Interviewer: How does a binder grip a site that mixes exposed hydrophobic groups and loop backbone with charges of both signs? The target is a TlpA family protein disulfide reductase from Microvirga.

Its sequence: MTFAMLLAIAPTLGCTPVSANELPERLQAHEAPRPVPAVAFKGQRDEDLTLASFRGRFVVLNIWATWCVPCRKEMPTLDRLQSRFDKKDVVVVALSLDRKGSEVVDKFFREIGVEHLVPYLDPSGRALRELGLVGLPGTLLIDRNGQEIGRLLGEADWSSQTMVEFIKAKAGAATQP

The starting minibinder: MSIREELLEEYKELRERVQRMKDLFYDYVDENPDLDDDEVDEVFAPLEEMNYEASKEIRRLEQ

Predicted starting complex, target first:
């Protein structure tokens, strides 16, 4: 019986602190920051935005759509990630490619109980190609100077300890409980 | 070439073909601005699903 193996789970005092230098799983970290194209998109009030609008903040730019199954699965973890940071320091920009616009995104956010994310929209779908992403979801980590420091293709647990500590370190930001 | 290696190659080729189809369809949409939004999203959704599943299998087979 393998039941005794479950009792070997260490009764340790809890989490070992994650090193700020530990690279999150599947994150493609760049050797040096890279320029990011000026991608245009819409804010929640239909205002015109680019990544320049977020200069001074660390940006987690997530490209997604409501019709994308793995995108939907990770969205709660992005909401939890946002809750860990003041938006003046770290902002999650969940940029939807939904051509039907804000109505379908707002409905989905209500259905899953999103509390912290603000939707952004690019119905043209050009952001995906301009950013060199080969599929959804795709996420870029962009430093306070607007430079891309890494990217991740596919879904991830954005609220994991490893991910939060990495972003905290790269953004130079305090986390919120 | 082992069967594992053949499957890996087939999944990589599928992902490349899906990406080409997506690029062509984006160009087609740009040339045809009056296309129905639901129909466009209905074309992209299965392409993204194939890309995702292929990527998942590639990761599994490379382990």
């Amino acid at each position: 019986m393998t039941f005794a193996m479950l009792l070997a789970i260490a009764p340790t005092l809890g989490c070992t602190p994650v090193s700020a230098n530990e690279l999150p799983e599947r994150l493609q970290a760049h050797e040096a920051p890279r320029p990011v194209p000026a991608v245009a998109f819409k804010g929640q009030r239909d205002e015109d935005l680019t990544l320049a609008s977020f200069r001074g903040r660390f940006v987690v730019l997530n490209i997604w759509a409501t019709w994308c199954v793995p995108c939907r699965k990770e969205m709660p973890t992005l909401d939890r990630l946002q809750s860990r940071f003041d938006k003046k320091d770290v902002v999650v920009v969940a940029l939807s490619l939904d051509r039907k616009g804000s109505e379908v995104v707002d409905k989905f956010f209500r259905e899953i109980g999103v509390e912290h994310l603000v939707p952004y929209l690019d119905p043209s779908g050009r952001a995906l190609r301009e950013l060199g992403l080969v599929g959804l979801p795709g996420t870029l980590l962009i430093d306070r100077n607007g430079q891309e420091i890494g990217r991740l293709l596919g879904e991830a647990d954005w609220s994991s300890q490893t991910m939060v500590e990495f972003i905290k370190a790269k953004a130079g930001a305090a986390t919120q409980p | 070439m082992s069967i594992r290696e053949e499957l890996l190659e087939e999944y990589k080729e599928l992902r490349e073909r899906v990406q080409r189809m997506k690029d062509l369809f984006y160009d087609y949409v740009d040339e045809n601005p009056d296309l129905d939004d639901d129909e466009v999203d209905e074309v992209f959704a299965p392409l993204e699903e194939m890309n995702y599943e292929a990527s998942k299998e590639i990761r599994r087979l490379e382990q």

Designer: It has to cover the greasy parts while giving polar groups partners. Here two helices lie against target W67 and V134, with acidic side chains reaching toward target R99, K100, R126 and R129. All structures and binding effects here are predictions, not measurements.

Interviewer: The first design mutates the binder with Q19L, V29W and D38V. Q19 rests on target V134, V29 grazes target R99, and D38 pairs with target K100. Does it stick better?

Designer: No, predicted binding is worse, and no reliable pose emerges. Crowding by tryptophan or a lost charge pair could contribute.

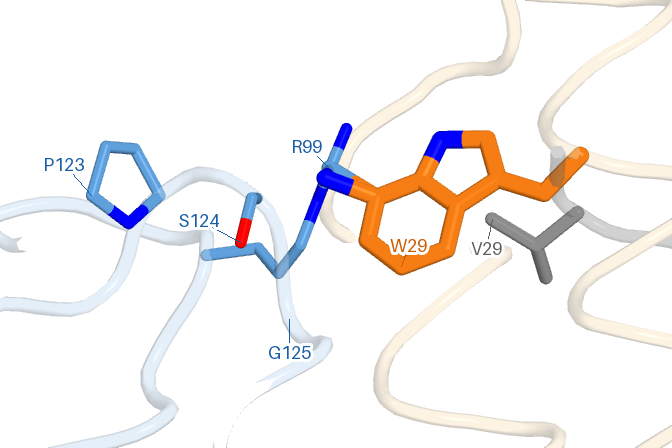
V29W near target R99, P123, S124 and G125, with the old side chain gray, the new orange and target residues blue. The close-ups each come from a single predicted structure, whose polar contacts are dashed; the text goes by what most predictions agree on, which may be fewer bonds.

Interviewer: In the starting binder, D30 forms a salt bridge with target R126, and V40 touches target R99. What do D30N and V40D do to affinity?

Designer: They raise predicted affinity greatly, making this the parent sequence for further mutations. N30 hydrogen-bonds to target S124's backbone, and D40 to target W67 and the R99 backbone. These bonds may outweigh placing D40 near the acidic target D98, though neither mutation is tested alone.

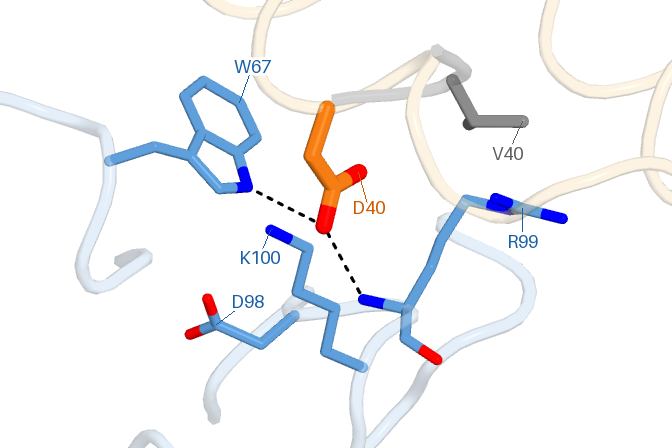
V40D near target W67, D98, R99 and K100, with the old binder laid onto the new pose.

Interviewer: Next, N30D and D40V reverse those mutations, while F44L replaces a ring lying against target W67 and R99. How does this compare with the parent sequence?

Designer: It is predicted to bind more weakly. D30 returns to target R126, V40 touches target R99, and L44 touches target W67. Losing the hydrogen bonds from positions 30 and 40 is a plausible cause.

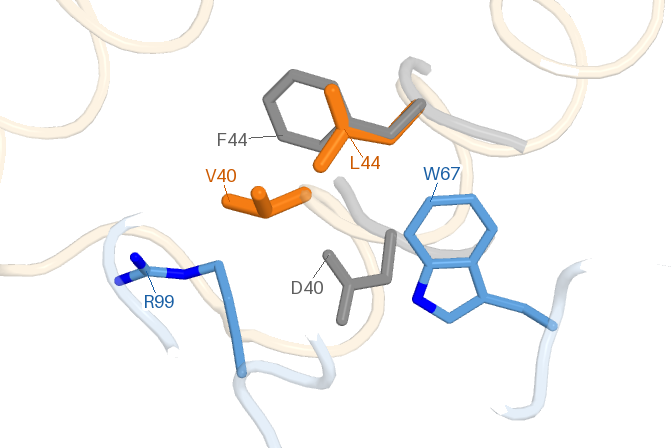
D40V and F44L near target W67 and R99, with the old binder laid onto the new pose.

Interviewer: Consider Y26H, D41I and E53Q. Y26 lies on target S124 and G125, D41 pairs with target K100, and E53 has no lasting contact. Stronger or weaker candidate?

Designer: Much weaker, by prediction. Without a dependable pose, lost packing or charge pairing is only a guess.

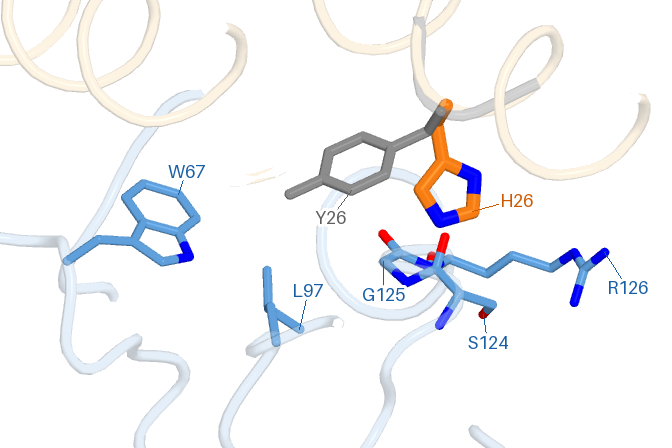
Y26H laid onto the earlier pose, near target W67, L97, S124, G125 and R126.

Interviewer: Y26Q alone replaces that ring over target S124 and G125. Does it hurt?

Designer: Yes, modelled binding suffers. Q26 still touches both and hydrogen-bonds to target S124's backbone, while binder D40 leaves target W67 and gains a salt bridge with target R99. The broad ring may cover this loop better than a flexible amide.

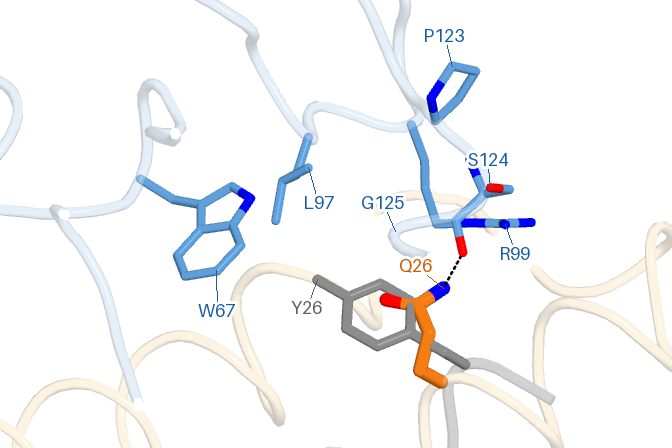
Y26Q near target L97, R99, S124 and G125.

Interviewer: F44L alone replaces the ring against target W67 and R99. Is the effect positive, negative or null?

Designer: Positive in the prediction, so it joins the parent sequence. L44 keeps both contacts. Binder D41 takes over from D40 in touching and hydrogen-bonding to target W67, and D40 forms a salt bridge with target R99. The smaller leucine may let these neighbors settle better, a benefit apparently masked earlier by the reversions.

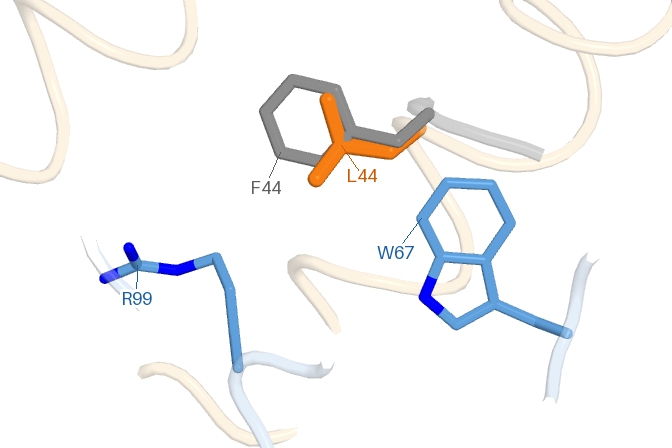
F44L beside target W67 and R99.

Interviewer: Now E16L, K22F and Y26Q. E16 has no stable contact, K22 brushes target L128, V134 and G135, and Y26 covers target S124 and G125. Does this stick better?

Designer: No, predicted binding stays roughly level, and the parent sequence stands. F22 reaches target W67, and Q26 touches target G125. The new aromatic contact might offset the missing tyrosine.

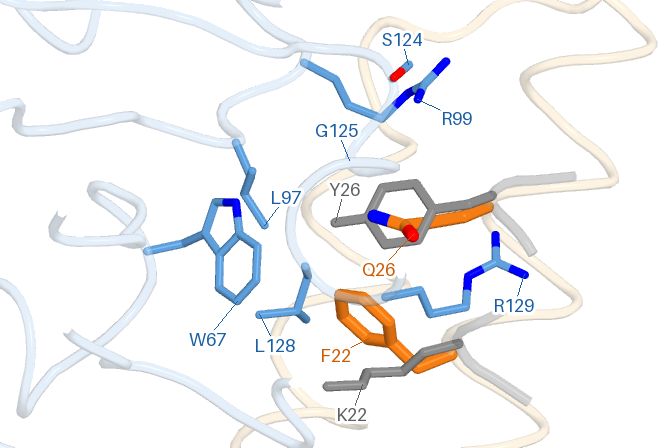
Y26Q and K22F near target W67, S124, G125 and L128.

Interviewer: Binder D23 pairs with target R129. D41 sits against target D98 and hydrogen-bonds to target W67 and the R99 and K100 backbone. What do D23L and D41I do to affinity?

Designer: They sharply reduce computed affinity. L23 still contacts target R129 without the salt bridge, and I41 keeps only packing against target W67. Isoleucine's side chain cannot make aspartate's hydrogen bonds, which probably contributes.

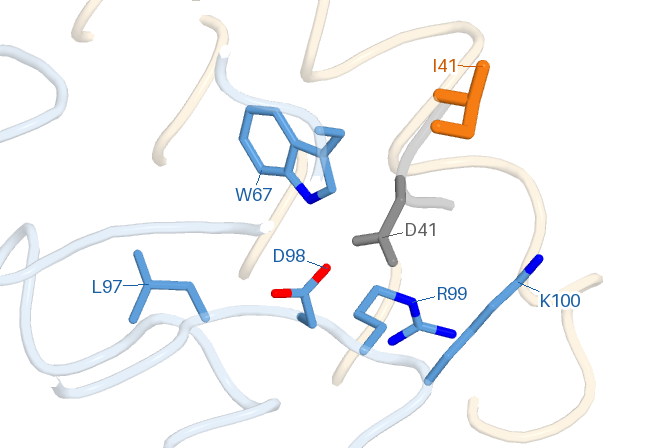
D41I near target W67, D98, R99 and K100.

Interviewer: Take D37Y and L44M. D37, in the binder's loop, skims target R99, and L44 touches target W67 and R99. How does this design compare?

Designer: Its predicted binding is far weaker. Y37 finds no steady partner and M44 touches only target W67. Binder D40 loses its salt bridge and D41 loses target W67, so the pair may unsettle the neighboring aspartates.

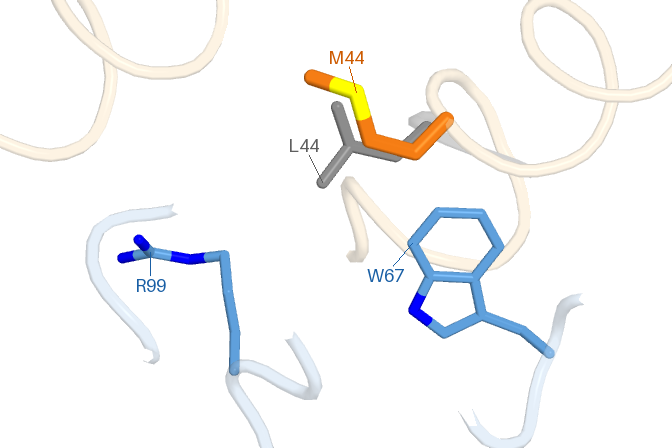
L44M beside target W67 and R99.

Interviewer: Then Q19F, D41K and R59W. Q19 touches target V134, D41 bonds to target W67 and the loop backbone, and R59 sits near the like-charged target R26. Stronger or weaker?

Designer: Far weaker, the prediction suggests, with no trustworthy pose. Lysine seems ill suited to a spot that takes a hydrogen-bond acceptor beside target R99 and K100, but either new ring could also matter.

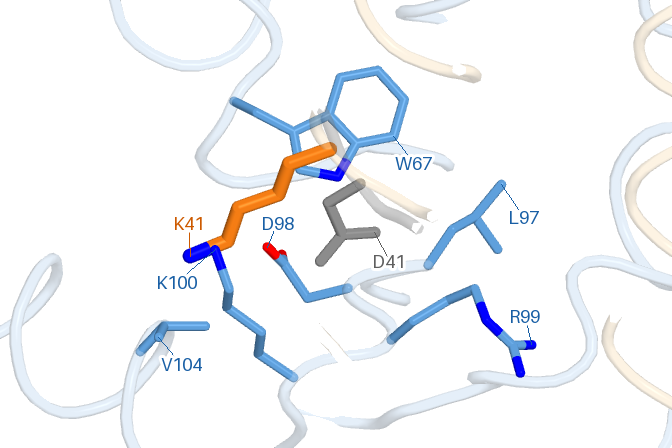
D41K laid onto the earlier pose, near target W67, D98, R99 and K100.

Interviewer: Binder D38 grazes target K100, D41 holds that same loop, and E48 touches target W67, G135 and L136, bonding to the last one's backbone. Do D38R, D41L and E48Q hurt?

Designer: Yes, predicted binding suffers badly, and the binder cannot be placed reliably. Stripping acids and adding arginine near a basic loop may be responsible.

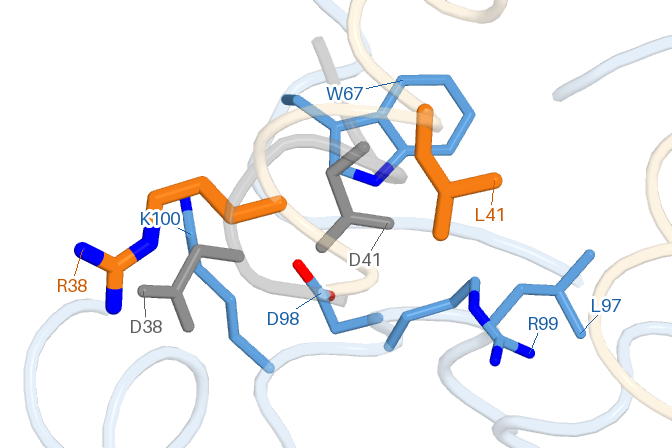
D41L and D38R laid onto the earlier pose, near target W67, D98, R99 and K100.

Interviewer: What about Q19N, E48N and R59F? Q19 touches target V134, E48 bonds to target L136's backbone, and R59 faces target R26. Positive, negative or null?

Designer: Positive for predicted affinity, and all three enter the parent sequence. N19 retains target V134, N48 retains the backbone bond, and F59 lies against target E25 and R26. Trading repulsion for packing could help, as could shorter polar side chains with less flexibility to lose, but their shares are unknown.

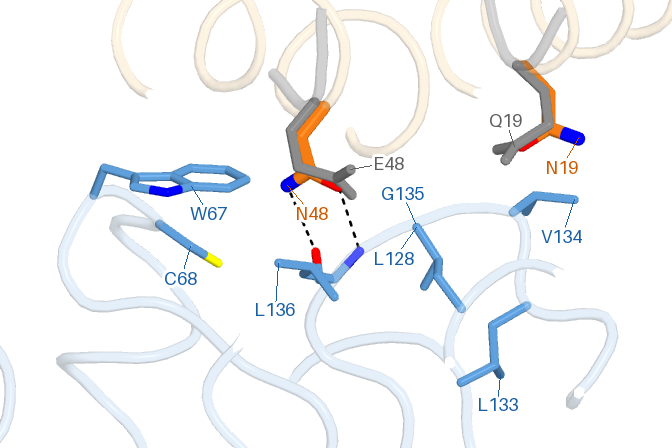
E48N and Q19N near target W67, V134, G135 and L136.

Interviewer: On this parent sequence, E16 has no steady partner and Y26 covers target S124 and G125. Do E16L and Y26Q improve binding?

Designer: No, predicted binding is much worse. L16 gains no contact. Q26 bonds to target S124's backbone, but binder D41 loses its bonds to target W67 and R99, so the disturbance may spread across the helices. This fits K22F compensating earlier, although the parent sequences differ.

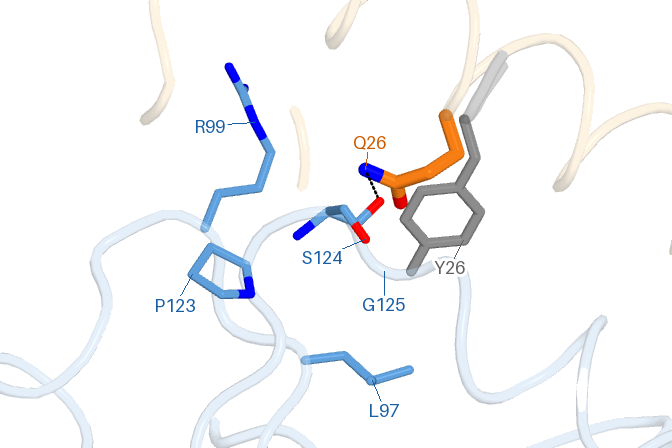
Y26Q near target L97, R99, P123, S124 and G125.

Interviewer: Binder D23 touches target R129, while L24 and Y28 make no lasting target contact. What do D23I, L24A and Y28F do to affinity?

Designer: They lower predicted affinity greatly, leaving no credible pose. The contacts don't explain it, though the binder's own helix packing might be affected.

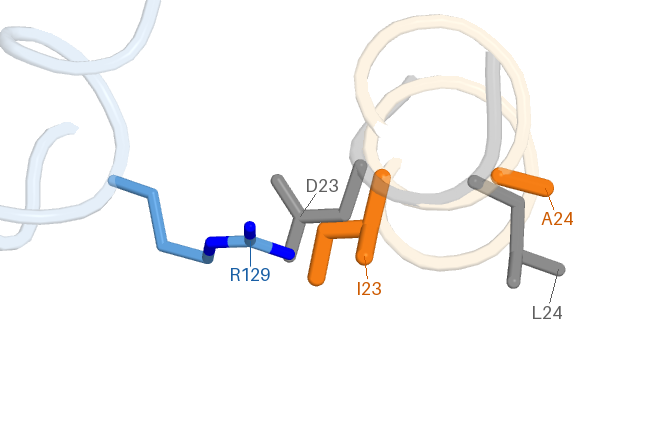
D23I and L24A laid onto the earlier pose, near target R129.

Interviewer: L24A and Y26Q change that noncontacting leucine and the ring over target S124 and G125. How does this compare with the parent sequence?

Designer: It is expected to bind more weakly. Q26 bonds to target S124's backbone without the ring's packing, and binder D41 again loses its bonds to target W67 and R99. The new bond seems a poor exchange.

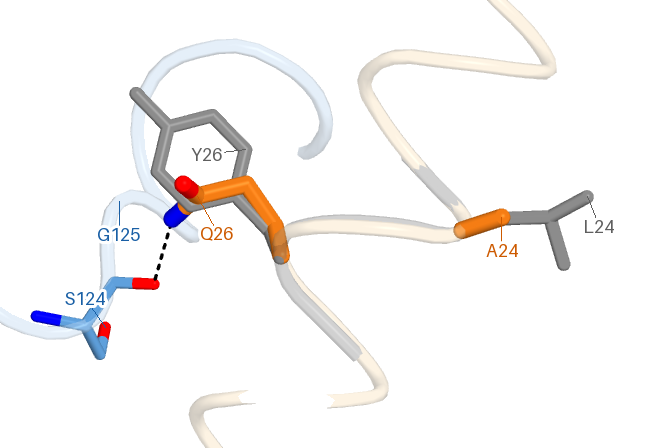
Y26Q and L24A with target S124 and G125, the old binder laid onto the new pose.

Interviewer: Consider N30D, D41E and F59D. N30 bonds to target R99 and S124, D41 to target W67 and the loop backbone, and F59 touches target E25 and R26. Stronger or weaker?

Designer: Much weaker by prediction, with no settled pose. Glutamate keeps the charge at 41 but may be too long, and aspartate at 30 lacks the amide's hydrogen-bond donor. No single cause is isolated.

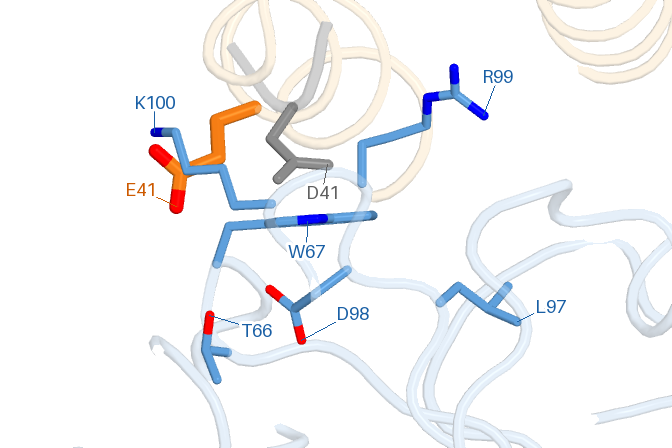
D41E laid onto the earlier pose, near target W67, D98, R99 and K100.

Interviewer: Binder D23 touches target R129, N51 bonds to target V134's backbone, and F59 rests on target E25 and R26. Do D23I, N51A and F59D hurt?

Designer: No, they are essentially neutral in the prediction, and are not kept. I23 packs against target L128 and R129, while A51 and D59 make only glancing contact. New bonds from binder N19 and Y26 to the backbone of target L133 and L97, respectively, may balance the losses.

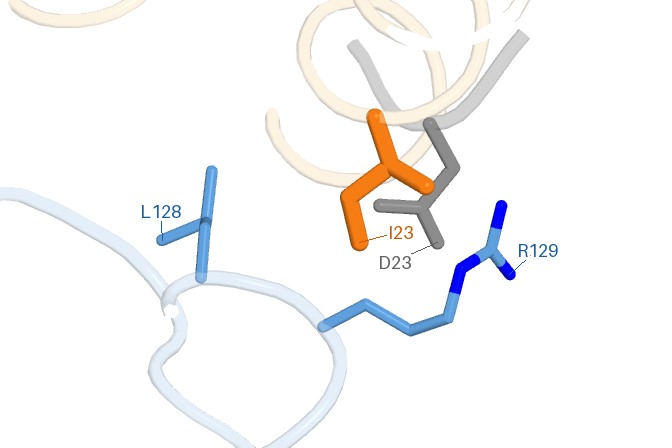
D23I beside target L128 and R129.

Interviewer: Which design comes out best overall?

Designer: The one carrying Q19N, D30N, V40D, F44L, E48N and R59F. It has a confidently modelled interface and is predicted to bind far better than the start.

Its sequence: MSIREELLEEYKELRERVNRMKDLFYDYVNENPDLDDDEDDEVLAPLNEMNYEASKEIFRLEQ

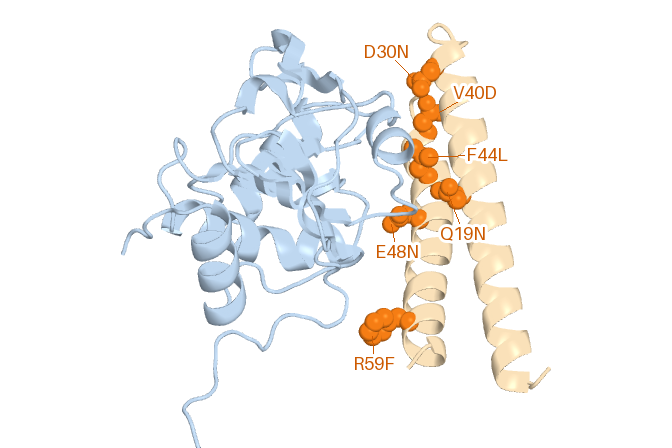
The whole final complex, with the target pale blue, the binder pale orange and side chains that differ from the start as orange spheres.

Interviewer: So what does this target want from a binder?

Designer: The predictions favor short polar side chains and compact packing around target W67, R99 and K100. That means aspartate at binder position 40 to pair with the arginine, aspartate at 41 to bond with the tryptophan and loop backbone, and leucine at 44. Over target S124 and G125, they favor tyrosine at binder position 26 and asparagine at 30.

With support only as a group, they also favor binder N19 at target V134, N48 at target L136's backbone, and F59 against target E25 and R26. Binder positions 23, 51 and 59 appear negotiable in combination.

They argue against glutamine at binder position 26 without compensation, and most consistently against replacing D41. Every design with a hydrophobic, basic or longer acidic residue there is predicted to bind far worse, although each also carries other mutations.